# Reshaping a minibinder against a bacterial GlcNAc-PI de-N-acetylase

The surface covered by this 65-residue minibinder consisted of a helix, the exposed edge of a neighboring β-strand, and nearby loops of a bacterial GlcNAc-PI de-N-acetylase. All structures and effects on binding described here were computed predictions, plausible estimates rather than measurements.

Target sequence: MLTLSLAPPAGSAGLRVLCLGAHADDIEIGAGGTLLRLLREQRIAALCWVVFTSTPARLLEAEASACAWLAAAPGGLAEAQVRVLTFQDGRLPQSALEVKHVFEDLKAFQPDLIFTHHRHDLHQDHRLLADFTWNTFRSHLVLEYEIPKYDGDVGNPECFVELPGDVLDQKVELLLTHFPSQAGRHWFDAETFRALPRLRGLQAASAGRYAEAFYVRKLVL

Starting binder: GSFAAMFAKAFAKARKKAYKEMEKALNDGDFDNLEVRVVWRTRSPGNAAPAPVISFEVRRRKKKK

The binder's first helix lay along the target helix bearing P56, L59, L60, E63 and C67. Its first strand paired with the target through backbone hydrogen bonds, from A78 to T86. Each variant was built on the running best, initially the starting binder, and compared with it.

## 1. R37P + K62I

Binder R37, in the pairing strand, hydrogen-bonded to target Q81 and lay against Q81 and the like-charged R83. Binder K62, in a loop, had no lasting contact. With R37P + K62I, the binder was predicted to bind far less avidly.

No reliable bound arrangement emerged. Proline lacks a backbone NH and distorts strands, making it the likelier culprit, although neither substitution was tested alone.

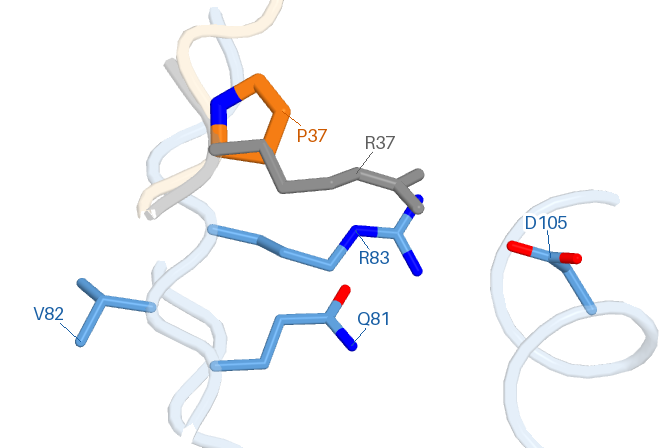
R37P near target Q81, V82, R83 and D105, with the old side chain gray, the new one orange and target residues blue. Only one of the repeated predictions is pictured each time, with dashes for its possible hydrogen bonds; the text counts only contacts that most of the models share.

## 2. E35Q

Binder E35 formed a salt bridge with target R83 and rested against L85. E35Q greatly weakened the predicted affinity.

The binder could no longer be placed with confidence. Glutamine keeps glutamate's size but drops its charge, which suggested that the pairing with target R83 mattered.

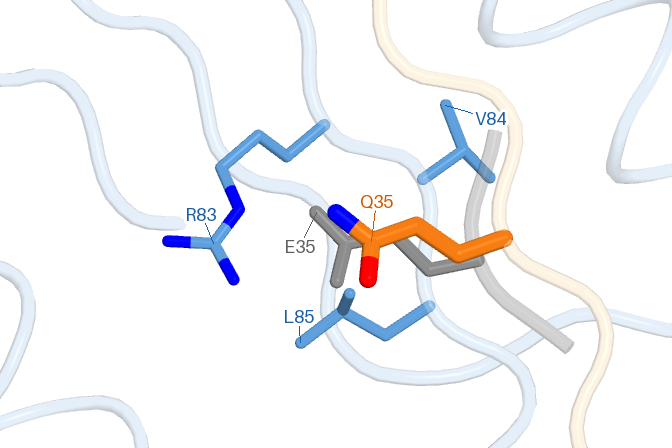
E35Q beside target R83, V84 and L85.

## 3. L34K

Binder L34 hydrogen-bonded to target T86 through its backbone. When L34K was evaluated, the result was predicted to be about as tight a binder as the running best.

K34 kept that bond, as expected for a main-chain interaction. Binder F7 gained contacts with target C67 and A71, while M22 and L26 lost target L59 and P56, respectively. These shifts may have offset each other, and the substitution was not kept.

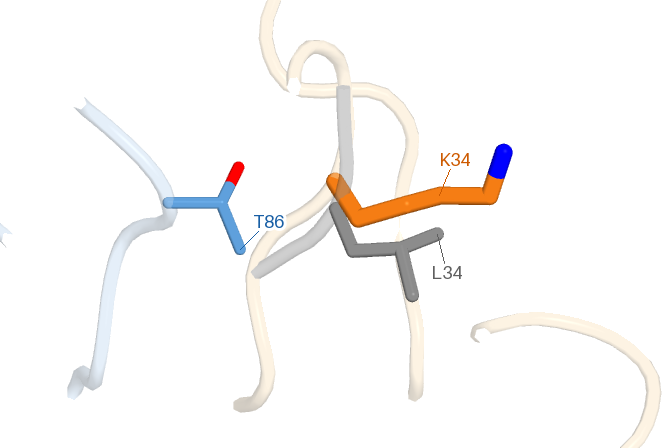
L34K beside target T86.

## 4. D32E

Binder D32 also made a backbone hydrogen bond to target T86. Under D32E, computed affinity stayed essentially level with the running best.

E32 preserved both bond and charge, so the extra methylene apparently offered nothing. D32 stayed.

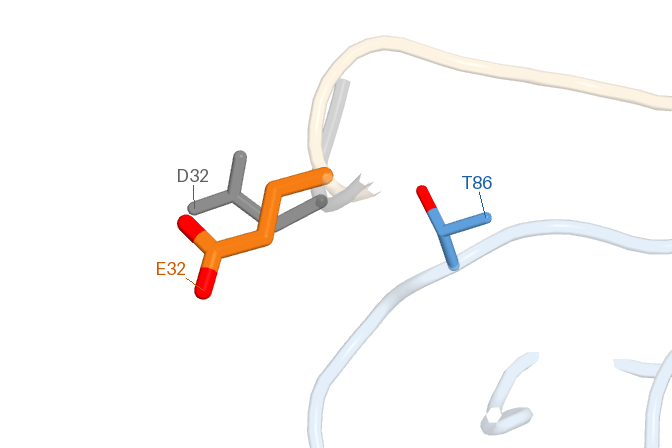
D32E beside target T86.

## 5. L26M + E35Q

Binder L26, in the helix, touched target P56, while E35 paired with target R83 and contacted L85. With L26M + E35Q, the binder was expected to hold the target less avidly.

Its placement was again uncertain. E35Q had already done that alone, so the missing charge was a sufficient explanation, and the role of M26 remained unclear.

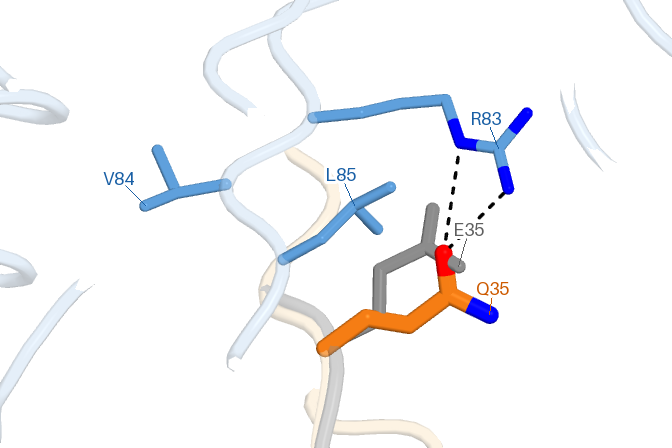
E35Q with target R83, V84 and L85.

## 6. L34Y

Binder L34 contributed its backbone hydrogen bond to target T86. L34Y lowered the predicted affinity.

Y34 retained the bond, and binder F7 gained target A71, so the contacts did not explain the decline. A rigid ring may have fitted less easily here than flexible lysine.

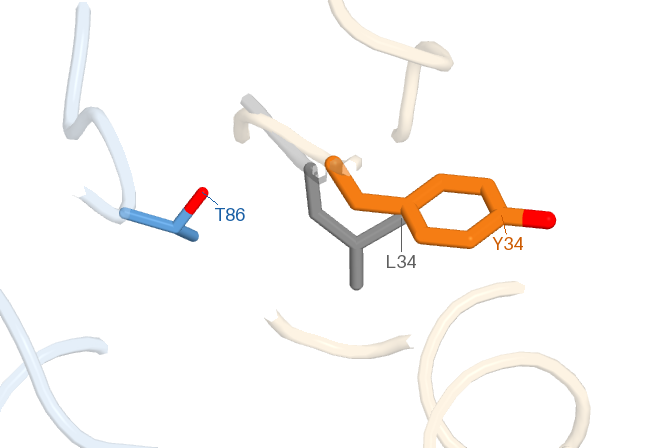
L34Y beside target T86.

## 7. N33Y

Binder N33, early in the pairing strand, only grazed target T86. Evaluation of N33Y gave a binder predicted to be tighter than the running best.

Y33 lay against target L85, F87 and E98. Binder L34 gained a bond to the backbone of target T86, although binder F31 lost target S54, T55 and P56. The ring probably covered a largely hydrophobic patch that asparagine had left unused. N33Y was carried forward.

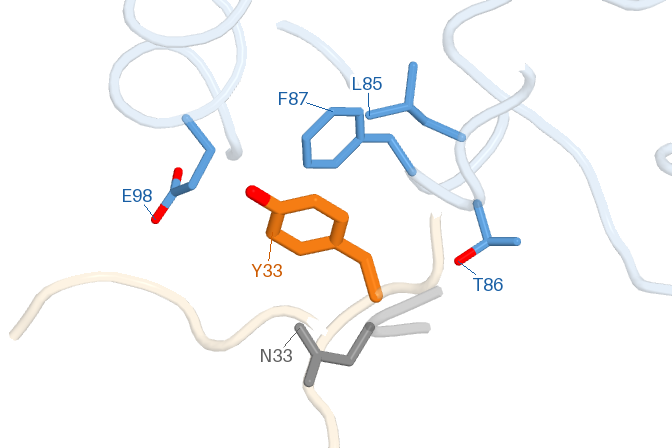
N33Y among target L85, T86, F87 and E98.

## 8. L26H + K63D

Binder L26 contacted target P56, and binder K63, in the tail, leaned against target E98. For L26H + K63D, modelled affinity fell below the running best.

H26 scarcely reached target P56. D63 hydrogen-bonded to target H101 but brought its negative charge close to E98. Either the lost hydrophobic contact or the repulsion could have been responsible.

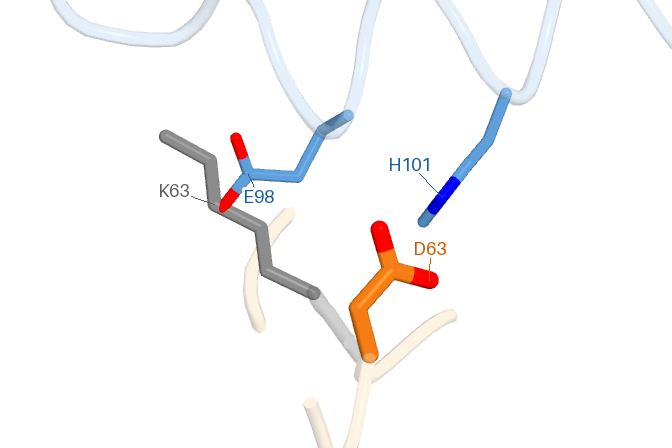
K63D near target E98 and H101, with the old binder superimposed on the new pose.

## 9. L34Y + F56M

Binder L34 was backbone-bonded to target T86, and binder F56, in the second strand, touched target E63. With L34Y + F56M, the binder was predicted to bind much less avidly.

No dependable complex was obtained. L34Y had been unfavorable earlier, and removing the ring at binder position 56 may have compounded this by loosening the binder's core.

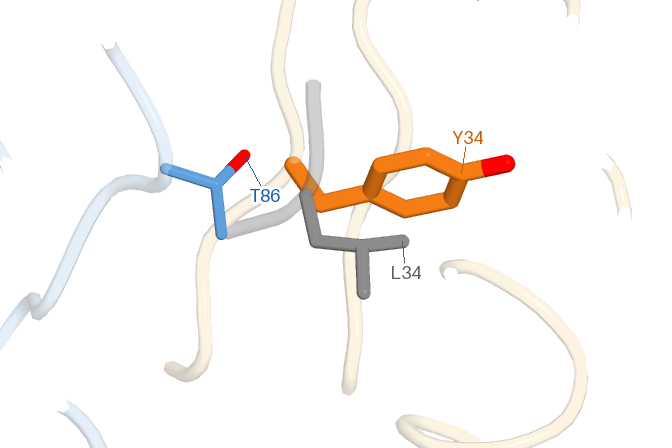
L34Y next to target T86.

## 10. R41D

In the running best, binder R41 only brushed target L77, A78 and E79. R41D reduced the computed affinity.

D41 made only marginal contact with target A78, and binder R37 lost its hydrogen bond to target Q81, despite some gains elsewhere. R41 had formed a salt bridge with target E79 in the starting design, so an acid was plausibly ill suited to this spot.

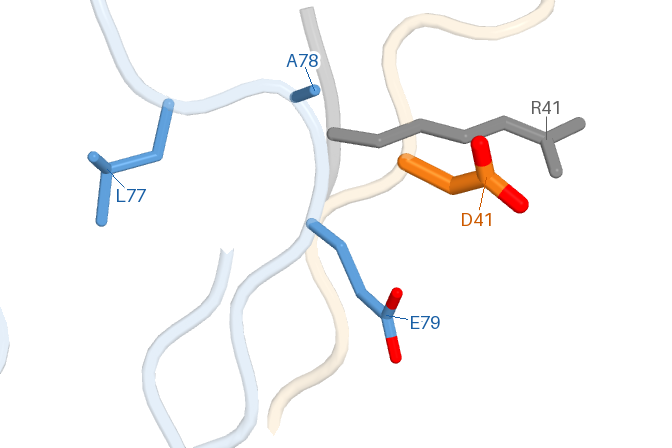
R41D near target L77, A78 and E79.

## 11. Y19E + V38F

Binder Y19, in the helix, rested on target L60. Binder V38 touched target E63 and paired with the backbone of V82. Together, Y19E + V38F yielded a tighter predicted binder than the running best.

Both new residues kept those contacts. Binder F7 gained target C67 and binder W40 gained target V82, while binder R15 lost its salt bridge to target E63 and F56 lost contact with it. F38 may have filled the space between the target's helix and strand better, but neither substitution was isolated. Both were carried forward.

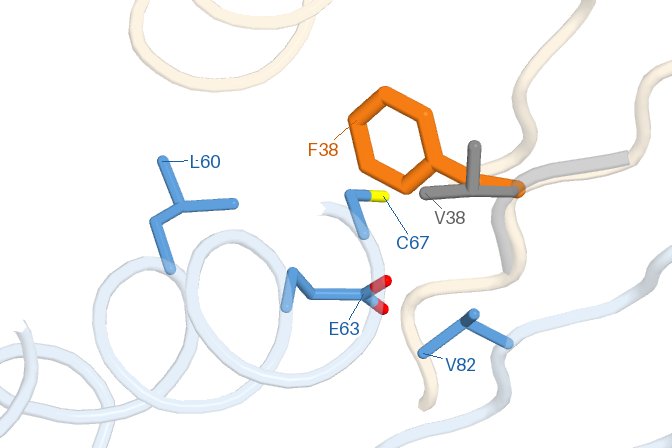
V38F among target L60, E63, C67 and V82.

## 12. V36Y

Binder V36 contacted target L59 and paired with the backbone of V84. Under V36Y, predicted affinity dropped far below the running best.

Y36 kept both interactions and reached target E63. However, binder W40 lost target V82, binder T42 lost a backbone bond to target L77, and binder D32 approached the like-charged target E98. Y36, F38 and W40 shared one face of the strand and may have overcrowded it.

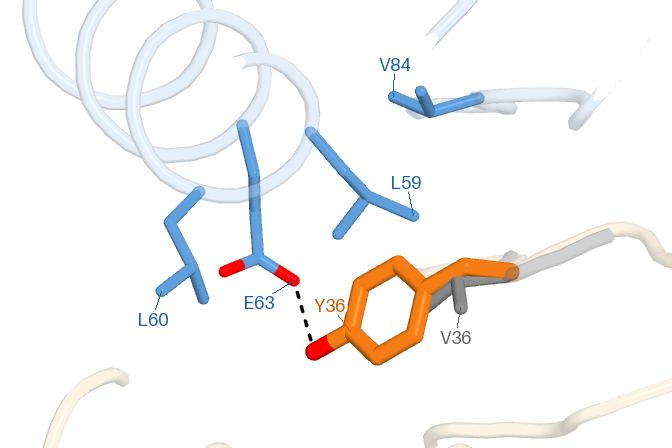
V36Y among target L59, L60, E63 and V84.

## 13. V36Y + K63L

Binder V36 met target L59 and V84, while binder K63 hydrogen-bonded to target S95 and touched E98. With V36Y + K63L, the binder was again expected to bind far less avidly.

Y36 now reached target T86, and L63 touched target E98 without the bond to S95. Binder W40 again lost target V82. A change in the tail presumably left the crowding unrelieved.

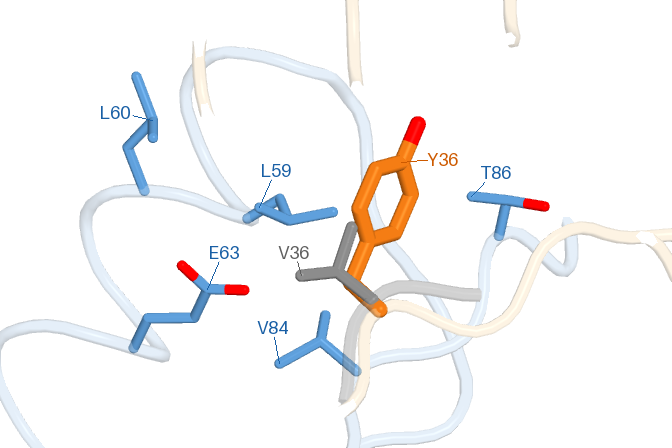
V36Y with target L59, L60, E63, V84 and T86.

## 14. F11Q + V36Y

Binder F11, in the helix, covered target E63, A64 and C67, and V36 met target L59 and V84. F11Q + V36Y weakened the modelled affinity.

Q11 hydrogen-bonded to target E63, and binder R15 regained its salt bridge there. These may have softened the loss relative to V36Y alone, but binder W40 still lost target V82.

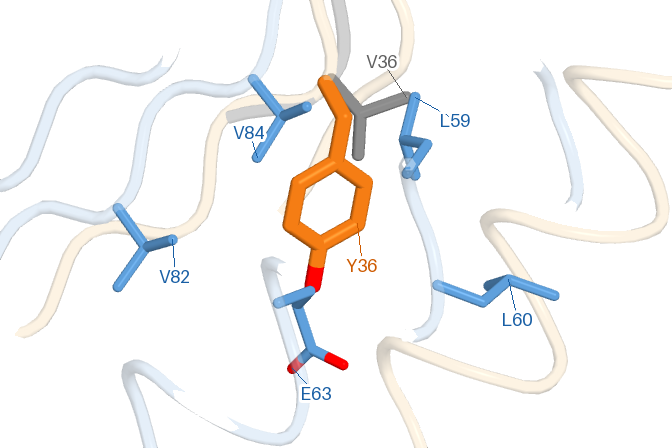
V36Y near target L59, L60, E63, V82 and V84.

## 15. E35L + V39Q

Binder E35 engaged target R83 and L85, whereas binder V39 lay just within reach of target A80 and Q81. Evaluated together, E35L + V39Q gave a looser predicted binder than the running best.

L35 kept target L85 but could not form the salt bridge. Q39 contacted target Q81, while binder R37 lost its hydrogen bond to that residue. The decline fitted the earlier sensitivity to neutralizing E35, though V39Q may have contributed.

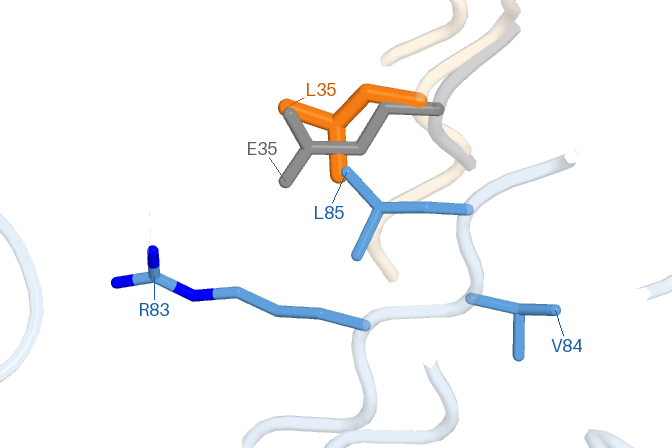
E35L beside target R83, V84 and L85.

## 16. V36Y + W40S

Binder V36 met target L59 and V84. Binder W40 lay against target L70, A80 and V82 and paired with the backbone of A80. For V36Y + W40S, predicted affinity rose above the running best.

Y36 contacted target L59 and T86, and both positions kept their backbone bonds, although S40 gave up tryptophan's packing. Binder R15 recovered its salt bridge with target E63, and Y33 gained target V102. Since V36Y had been unfavorable whenever W40 was present, serine probably freed room for the strand to settle. W40S was never tested alone, and both substitutions were kept.

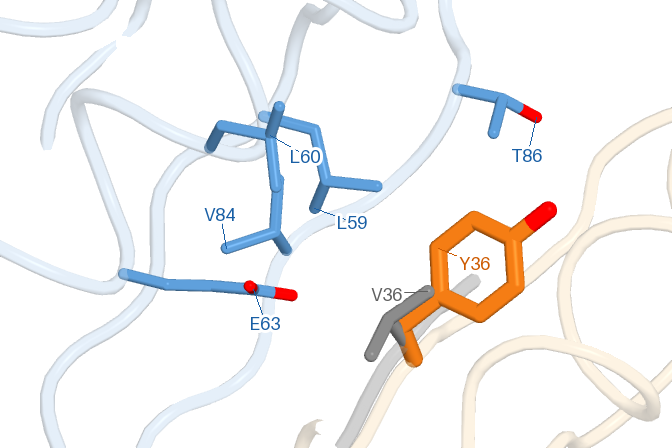
V36Y amid target L59, L60, E63, V84 and T86.

## What the target wants from a binder

The best design combined Y19E + N33Y + V36Y + V38F + W40S. It had a confidently modelled interface and was predicted to bind far better than the starting binder.

Final binder: GSFAAMFAKAFAKARKKAEKEMEKALNDGDFDYLEYRFVSRTRSPGNAAPAPVISFEVRRRKKKK

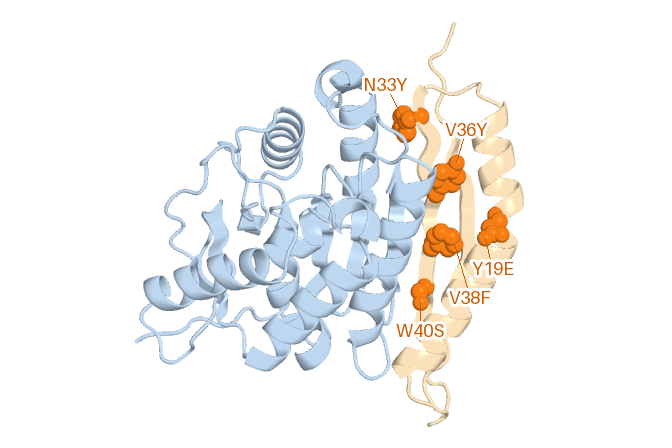
The whole final complex, with the target pale blue, the binder pale orange and side chains that differ from the start as orange spheres.

The predictions favored an unbroken strand, with binder positions 34, 36, 38, 40 and 42 bonding to the target backbone from T86 to L77. They favored an aromatic at binder position 33, covering target L85, F87, E98 and V102, and an acid at 35, opposite target R83. Aromatics at binder positions 36 and 38, against target L59 and V82, did best alongside a small residue at 40.

In the final model, binder F3, F7 and F11 covered the target from G76 back to E63, though their individual importance was not established. Binder R15, R41 and K63 offered positive charges to target E63, E79 and E98, respectively.

The predictions argued against neutralizing binder E35, placing tyrosine at 34 or an acid at 41, and having bulky rings at 36, 38 and 40 all at once. Less certainly, because those substitutions came paired with others, they disfavored proline in the pairing strand and an acid at binder position 63, next to target E98.